A glutamate on one helix of the target, an archaeal DUF86 domain-containing protein, stands out as an acidic side chain right beside a hydrophobic surface. The binder is an antibody Fv, numbered sequentially along each chain. All structures and binding effects here are computed, and none is an experimental measurement.

Target sequence: MNLKDLIREVIERGIYYEGAIILKSLAEKLHDIEKGEGDCGIIEAFEIGLLLGSLRNHLFYDEYIKLENLVLDSIEKCLLRKK

Starting antibody: VH: QVQLQESGPGLVKPSETLSLTCTVSGGSSDQGLPGAGWIRQPPGKGLEWIGSIQNSGDTKYNPSLKSRVTISVDTSKNQFSLKMNSMTAADTAVYYCARPHIAINLDTTGSLAFMFAYWGQGTLVTVSS VL: QSALTQPPSVSGAPGQRVAISCTGSSANIDADKAVHWYQQLPRTAPKLLIYGNDFQRSGVPDRFSGSQSGTSASLVITGLQPEDEADYFCQSADGDTRIAVFGTGTKVTVL

Computed backbone of the complex, before any changes:
């Protein structure tokens, strides 16, 4: 499952405005990393982690675990690219 | 499955007030429903947004209708209400309630926006003497 | 006011491609707002097809697709089927004011 499919599931079941803001912010950061325009240094990874943690109350458990895996994969790919 | 049903009078006299109710059934109350929207469609014409209300009671109205429209919520009954004053023949239309969901744009160029994911069947309101 | 302009009608033969434009104006909707699309079959309520410019709602056939560029959005139907004959409406909403605006509507006719 990719990020777009996960977001579709969340939007169609419904999400509160506050959760939508956080999800959009996280998705923008992951998109920048995918394009090679994002940074995955310690500060940026920490900010991504804070956004992910803030979504715990807005996502079902299985949605949260899927998103966590996507975030970790994206950060790992970004770090390997820097080497 | 979330279902919406409009109820109210099908006939309203000119200058009187329309009062409609939208009852929401099905779905889980813990899914964080953002409220309801009211949309109307004159026979053979397009869709016109009337207004929307969040579960918090926060409301937004079409500027062209704002002076005569009130939308409210009764969270204990899972009901949303539309009142529209000073009805005229131009207000004859099918009135829909709909469940707004928040959309996200993945390409990062758009803001958050409301879309109407579920709609009631609609109720025809005729304004006639 | 309706801010989003659509052609009144488009037509195509079965199997063909049709496109429906939805154009905003600077007085109503900024070009970077997300656009949603609804199908309305005769005597029925509108049904959400596409949201957030290009997300297909679950259960919508792949032949329906959406895109947005500048002040315009487009709904494309490929492989046109007789059951696609309906009215189609675009919709946008301002994220700051949360005012929703519908398009003028387009009738799709299958020849």
């Amino acid at each position: 499952m990719n990020l777009k499919d996960l977001i579709r599931e969340v939007i169609e079941r419904g999400i509160y405005y506050e959760g939508a803001i956080i999800l959009k912010s996280l998705a923008e950061k992951l998109h920048d990393i995918e394009k090679g325009e994002g940074d995955c240094g310690i500060i940026e990874a920490f900010e991504i982690g804070l956004l992910l943690g803030s979504l715990r109350n807005h996502l079902f458990y299985d949605e949260y675990i899927k998103l966590e895996n996507l975030v970790l994969d994206s950060i790992e790919k970004c770090l390997l690219r820097k080497k | 499955q979330v279902q919406l049903q409009e109820s109210g009078p099908g006939l309203v006299k000119p200058s009187e007030t329309l009062s409609l109710t939208c009852t929401v059934s099905g779905g889980s109350s813990d899914q964080g429903l953002p409220g309801a929207g009211w949309i109307r469609q004159p026979p053979g014409k397009g869709l016109e947004w009337i207004g929307s209300i969040q579960n918090s009671g926060d409301t937004k109205y079409n500027p062209s209708l704002k002076s005569r429209v009130t939308i409210s919520v009764d969270t204990s009954k899972n009901q949303f209400s539309l009142k529209m004053n000073s009805m005229t023949a131009a207000d004859t239309a099918v009135y829909y309630c709909a469940r707004p969901h928040i959309a996200i744009n993945l390409d990062t160029t758009g803001s958050l926006a409301f879309m109407f994911a579920y709609w009631g069947q609609g109720t025809l309101v005729t304004v006639s003497s | 006011q309706s801010a989003l302009t659509q052609p009144p009608s488009v037509s195509g033969a079965p199997g063909q491609r049709v496109a429906i434009s939805c154009t905003g104006s600077s007085a109503n909707i900024d070009a970077d707002k997300a656009v949603h699309w609804y199908q309305q079959l005769p005597r029925t309520a509108p049904k959400l097809l596409i949201y957030g410019n290009d997300f297909q709602r679950s259960g919508v056939p792949d032949r329906f697709s959406g895109s947005q560029s500048g002040t315009s959005a487009s709904l494309v139907i490929t492989g046109l089927q007789p059951e696609d004959e309906a009215d189609y409406f675009c919709q946008s909403a301002d994220g700051d004011t949360r005012i929703a605006v519908f398009g003028t509507g387009t009738k799709v006719t299958v020849l």

That glutamate is the target's Glu12, which hydrogen-bonds with light-chain Tyr51 and Ser58 and, through its backbone, heavy-chain His101. In CDR-H3, heavy-chain Ile104 rests on the target's Ile11, Leu23 and Lys24, while Leu112 covers its Tyr17, Ala20, Ile21 and Lys24. Each mutant is compared with the parent sequence, meaning the best design so far.

What happens with heavy-chain I102V and light-chain F55D and S58Y? The mutant is predicted to be neutral, and the parent sequence stays. Val102 keeps isoleucine's contacts with the target's Tyr17 and Ala20. Asp55 leaves the target's Lys4 and Ile7, and Tyr58 lies against Glu12 without serine's hydrogen bonds. New packing elsewhere, including heavy-chain Leu106 on the target's Ala27, may offset these losses.

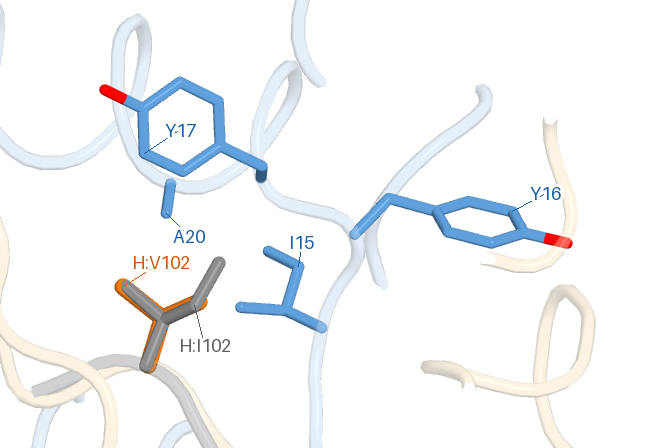
Heavy-chain I102V near the target's Tyr17 and Ala20, with the old side chain gray, the new one orange and target residues blue. Here and below, any dashes link polar atoms that lie close in one sampled model; a bond that most other predictions lack is treated as absent in the text.

How do heavy-chain I104E and L112G fare with light-chain Y51L? They are predicted to weaken binding greatly. No reliable bound arrangement emerges, so the new contacts are unknown. Plausibly, a charge is unwelcome beside the target's Ile11 and Leu23, glycine leaves Leu112's surface uncovered, and leucine cannot replace tyrosine's hydrogen bond to Glu12.

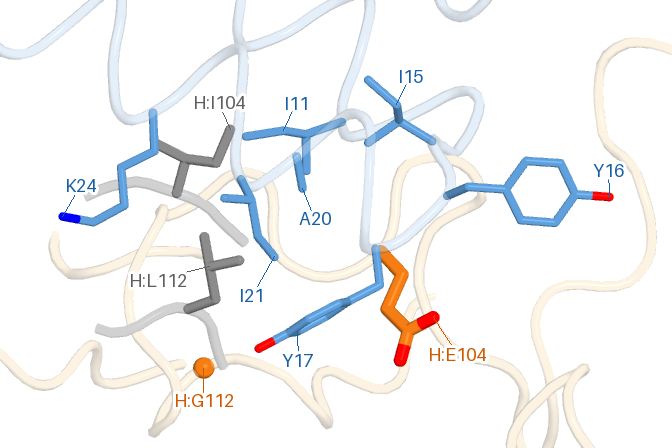
Heavy-chain I104E and L112G, laid onto the parent's pose, near the target's Ile11, Tyr17, Ile21 and Lys24.

What comes of heavy-chain I104P and L106F with light-chain F55V? This mutant is predicted to be strongly deleterious. Pro104 keeps the target's Ile11 and Lys24 but loses Leu23, and its ring may constrain the loop. Phe106 extends from the target's Ile7 to Ile11 and Ala27, while Val55 trades Lys4 and Ile7 for Arg8. The extra packing at 106 apparently cannot compensate.

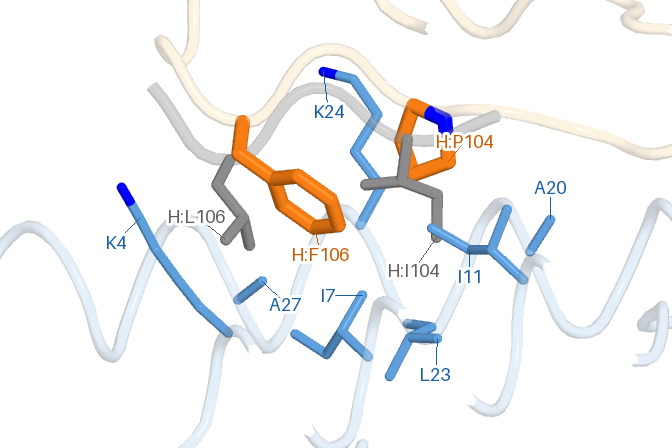
Heavy-chain I104P and L106F near the target's Ile7, Ile11, Leu23 and Ala27.

What do heavy-chain P34Y, I104F and S111G do? Together they are predicted to boost binding, and this mutant becomes the parent sequence. Where proline made no steady contact, Tyr34 lies along the target's Gly14, Ile15 and Tyr16 and hydrogen-bonds to the Ile15 backbone. Phe104 keeps isoleucine's partners and adds the target's Ile7, suggesting that a broad, nonpolar ring suits this surface. Gly111 only grazes Lys24. Heavy-chain Ala103 and Leu106 also gain packing, and no single swap can claim the credit.

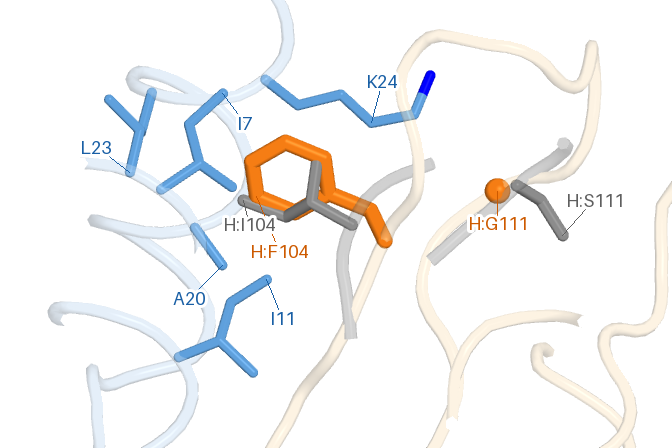
Heavy-chain I104F and S111G near the target's Ile7, Ile11, Leu23 and Lys24.

Where do heavy-chain Y34Q, F104Y and L106R lead? They are predicted to diminish binding sharply. Gln34 gives up tyrosine's hold on the target's loop, and Tyr104 loses Leu23. Leu106 spans the target's Leu3, Ile7, Ala27, Glu28 and His31 in the parent, whereas arginine just brushes His31. More polar side chains seem poorly matched to these surfaces.

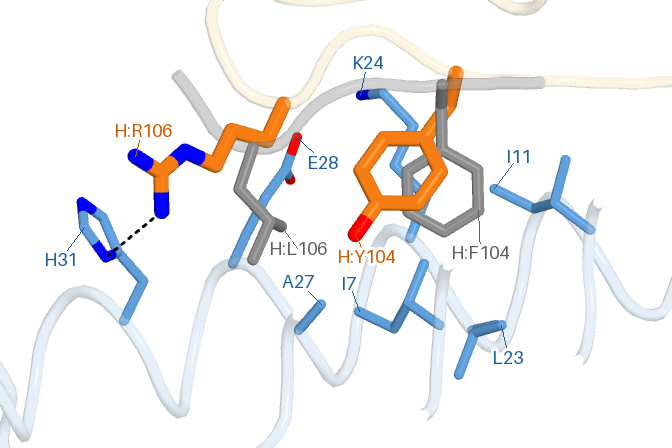
Heavy-chain F104Y and L106R near the target's Ile7, Leu23, Ala27 and His31.

How does heavy-chain L33R perform with light-chain A34L and Q56R? The combination is predicted to be beneficial and becomes the parent sequence. Arg33 settles against the target's Tyr16, which leucine hardly reached, and heavy-chain Asp30 gains a hydrogen bond to the same residue. Light-chain position 34 has no steady contact before or after. Arg56 loses the backbone hydrogen bond to the target's Arg8 and only skims Glu12. The closer engagement of Tyr16 may outweigh that loss and weaker heavy-chain contact with Glu12.

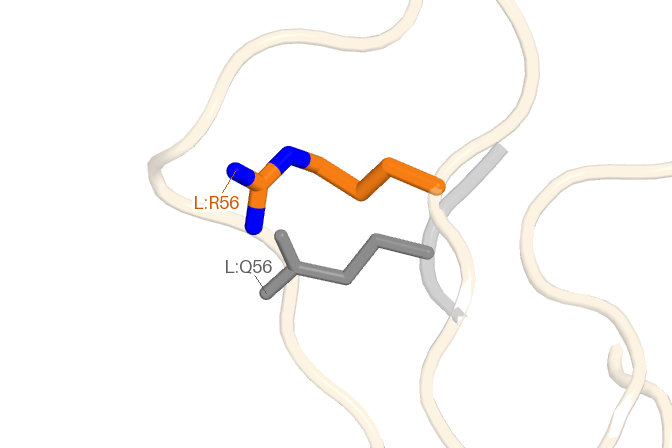
Light-chain Q56R, with no target residue close enough to be drawn.

What follows from heavy-chain R33K, D107Y and L112I? The mutant is predicted to weaken binding. Lys33 still rests on the target's Tyr16, but Tyr107 exchanges aspartate's salt bridge with Lys4 for packing on His31. Ile112 retains the target's Tyr17 and Ala20 while losing Ile21 and Lys24, perhaps because isoleucine branches nearer the backbone than leucine.

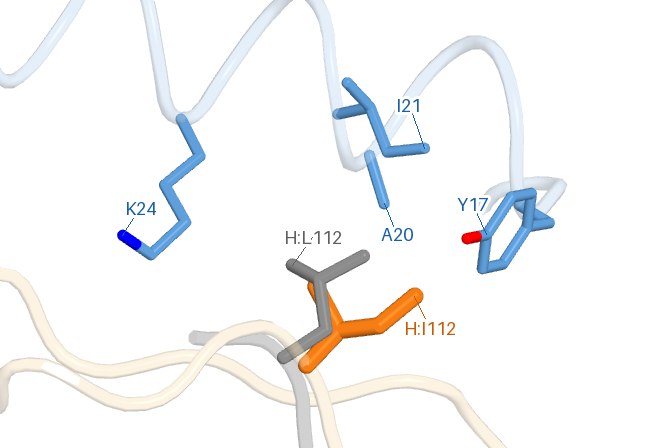
Heavy-chain L112I near the target's Tyr17, Ala20, Ile21 and Lys24.

What about heavy-chain F104L with light-chain F55Y and R98Y? These swaps are predicted to be deleterious. Leu104 holds the target's Ile7 and Lys24 but lets go of Ile11 and Leu23, so being hydrophobic may not suffice here. Tyr55 shifts from the target's Arg8 to Lys4, and Tyr98 makes only glancing contact with Tyr17.

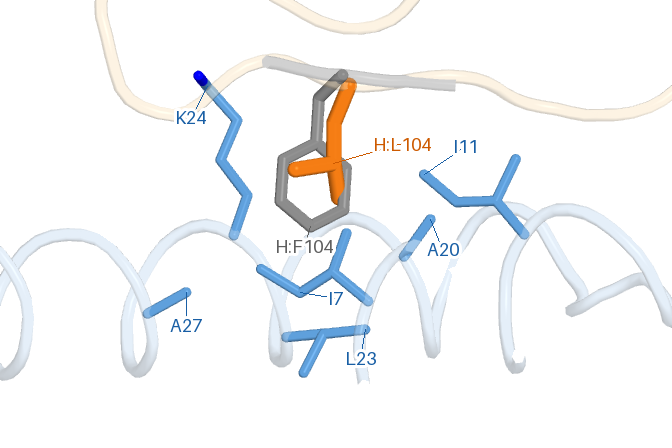
Heavy-chain F104L near the target's Ile7, Ile11, Leu23 and Lys24.

How does binding respond to heavy-chain F104D with light-chain F55E and R57H? It is predicted to weaken greatly. Asp104 forms a salt bridge with the target's Lys24 but abandons Ile7, Ile11 and Leu23. Glu55 pairs with the target's Lys4 and Arg8, and position 57 remains at the fringe of Glu12. Salt bridges, which compete with water, seem a poor exchange for hydrophobic packing here.

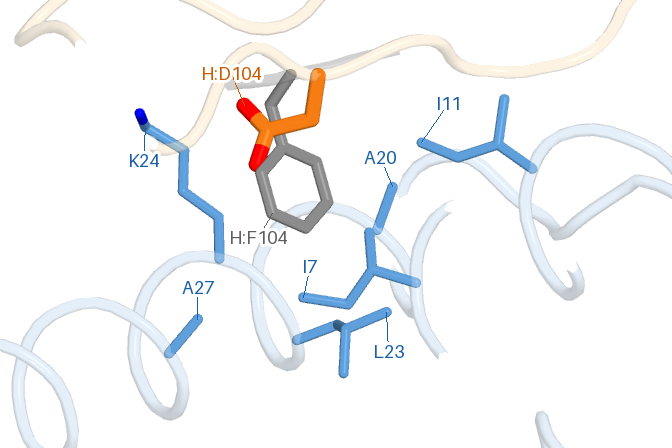
Heavy-chain F104D near the target's Ile7, Ile11, Leu23 and Lys24.

What is the effect of heavy-chain R33K and F104I? The pair is predicted to diminish binding substantially. Lys33 scarcely reaches the target's Tyr16, and Ile104 keeps Ile7, Leu23 and Lys24 but misses Ile11. Heavy-chain Ala103 also leaves Ile11, and Asp107 loses its salt bridge to the target's Lys4, which light-chain Asp54 takes up. Uncovering Ile11 may contribute, although neither swap is tested alone.

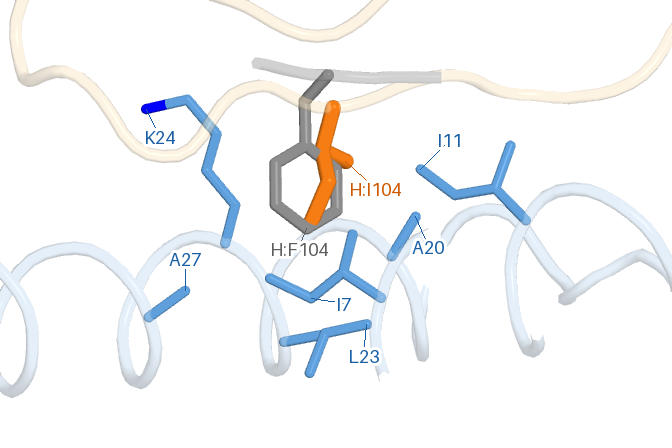
Heavy-chain F104I near the target's Ile7, Ile11, Leu23 and Lys24.

What do heavy-chain F104D, L106H and D107T produce? The result is predicted to be strongly deleterious, with no dependable placement on the target. The swaps remove Phe104 and Leu106, which cover the hydrophobic face, along with the charge that pairs with the target's Lys4. Those losses are a likely explanation.

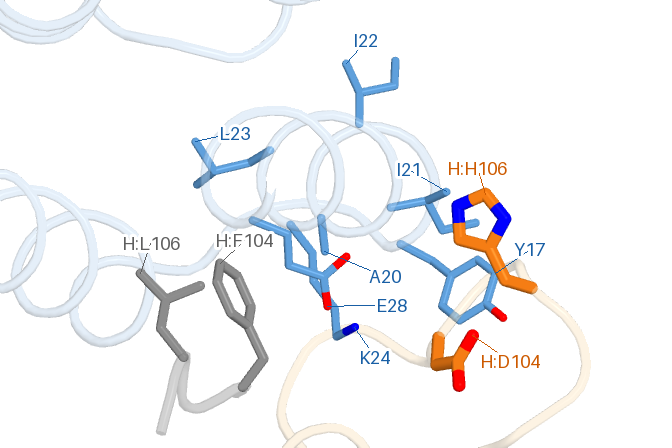
Heavy-chain L106H and F104D, laid onto the parent's pose, near the target's Ala20, Leu23, Lys24 and Glu28.

How do heavy-chain G110W and light-chain R56Y turn out? They are predicted to weaken binding severely. Trp110 preserves glycine's backbone hydrogen bond to the target's Lys24, and Tyr56 only brushes Arg8 and Glu12. Hydrogen bonds from heavy-chain Asp30 to the target's Tyr16 and from the light-chain Ser58 backbone to Glu12 disappear. These changes hardly explain so large an effect, though the loop may depend on glycine's flexibility.

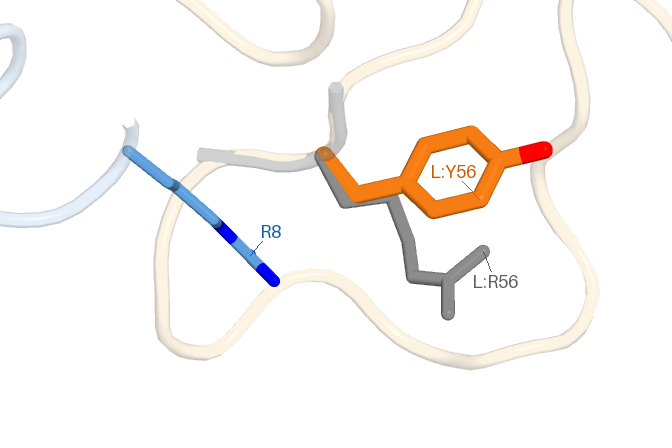
Light-chain R56Y near the target's Arg8.

What results from light-chain F55I and I99L? The mutant is predicted to strengthen binding and becomes the parent sequence. Ile55 gives up phenylalanine's packing on the target's Arg8, position 99 has no steady contact either way, and heavy-chain Asp30 loses its hydrogen bond to Tyr16. The contacts do not account for the gain.

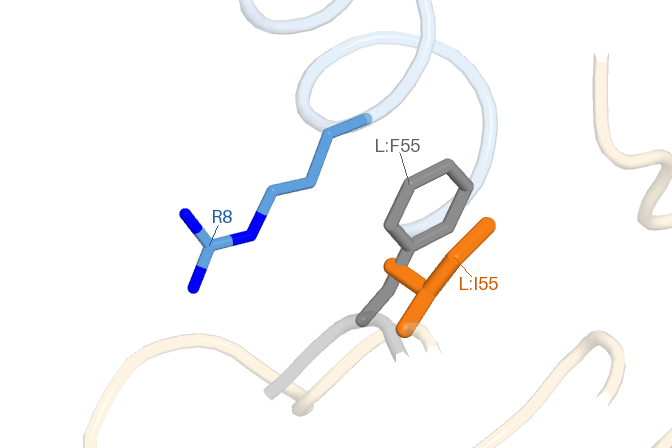
Light-chain F55I near the target's Arg8.

How does heavy-chain F104W fare with light-chain S58D? The pair is predicted to diminish binding. Trp104 keeps all of phenylalanine's partners and adds the target's Ala20. Asp58 retains the backbone hydrogen bond to Glu12 but loses serine's side-chain bond, and brings a negative charge near that glutamate. Repulsion could be responsible, so tryptophan's own effect remains unresolved.

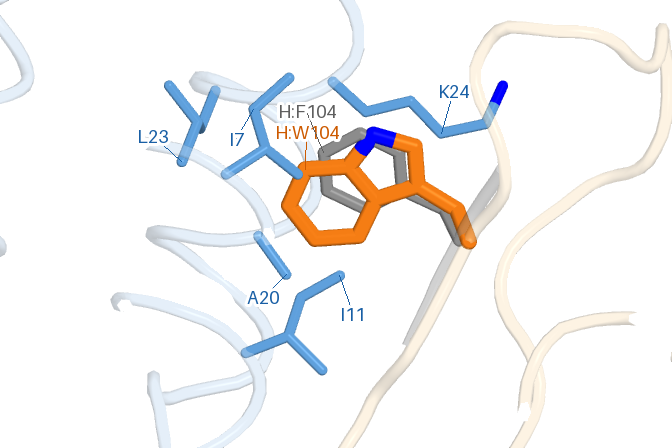
Heavy-chain F104W near the target's Ile7, Ile11, Ala20, Leu23 and Lys24.

What happens with heavy-chain D107Y and Y118K plus light-chain Y51L? This mutant is predicted to be deleterious. Tyr107 lies against the target's Lys4 and His31 but cannot form aspartate's salt bridge, and Lys118 loses a faint contact with Glu12. Leu51 only grazes the target's Ile11 and Glu12, lacking the reach and hydroxyl that let tyrosine both pack and hydrogen-bond there.

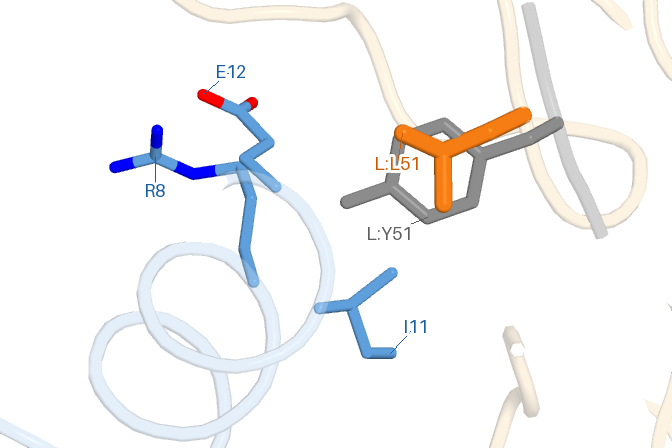
Light-chain Y51L near the target's Arg8, Ile11 and Glu12.

Where do heavy-chain D107V and light-chain Y51E leave the design? They are predicted to weaken binding greatly, and no trustworthy complex emerges. Valine cannot form a salt bridge with the target's Lys4, and glutamate would replace a hydrogen-bonding partner of Glu12 with a like charge. Either could contribute.

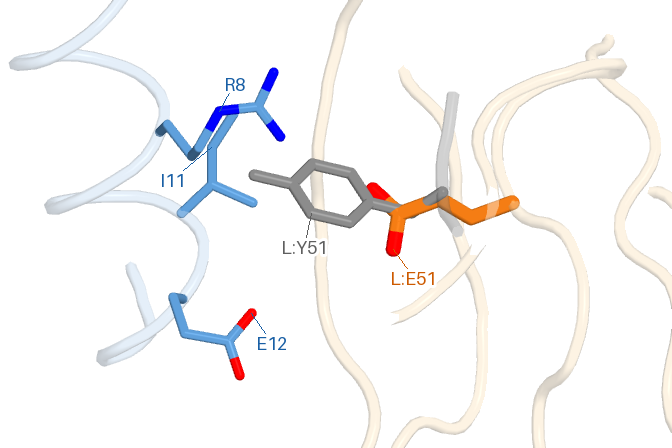
Light-chain Y51E, with the target's Arg8, Ile11 and Glu12.

The best design overall carries heavy-chain L33R, P34Y, I104F and S111G with light-chain A34L, F55I, Q56R and I99L. It is predicted to bind far more strongly than the starting antibody, and its interface is modelled with confidence.

Final antibody: VH: QVQLQESGPGLVKPSETLSLTCTVSGGSSDQGRYGAGWIRQPPGKGLEWIGSIQNSGDTKYNPSLKSRVTISVDTSKNQFSLKMNSMTAADTAVYYCARPHIAFNLDTTGGLAFMFAYWGQGTLVTVSS VL: QSALTQPPSVSGAPGQRVAISCTGSSANIDADKLVHWYQQLPRTAPKLLIYGNDIRRSGVPDRFSGSQSGTSASLVITGLQPEDEADYFCQSADGDTRLAVFGTGTKVTVL

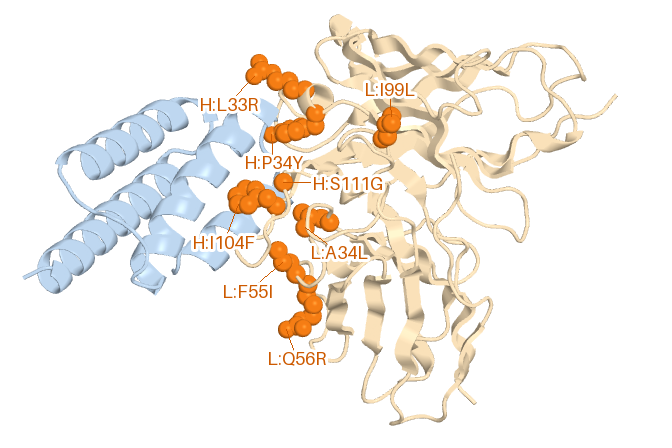
The final complex, with the target pale blue, the binder pale orange and side chains that differ from the start as orange spheres.

Because swaps come in groups, the preferences at individual positions are inferences. The predictions favor broad nonpolar coverage of the target's helices by CDR-H3: heavy-chain Phe104 across Ile7, Ile11, Leu23 and Lys24, Leu106 reaching Leu3, Ala27 and His31, and Leu112 over Tyr17 through Lys24. Heavy-chain Tyr34 and Arg33 suit the target's loop around Tyr16. Along the polar edge, they favor heavy-chain Asp107 opposite the target's Lys4, and the hydroxyls of light-chain Tyr51 and Ser58 at Glu12, with heavy-chain His101 bonding to the nearby backbone.

The predictions argue against charge or proline at heavy-chain 104, polar replacements at 106, bulk at 110, and acidic side chains facing the target's Glu12. They favor designs that keep the hydrophobic face covered while preserving the hydrogen bonds and salt bridge around it.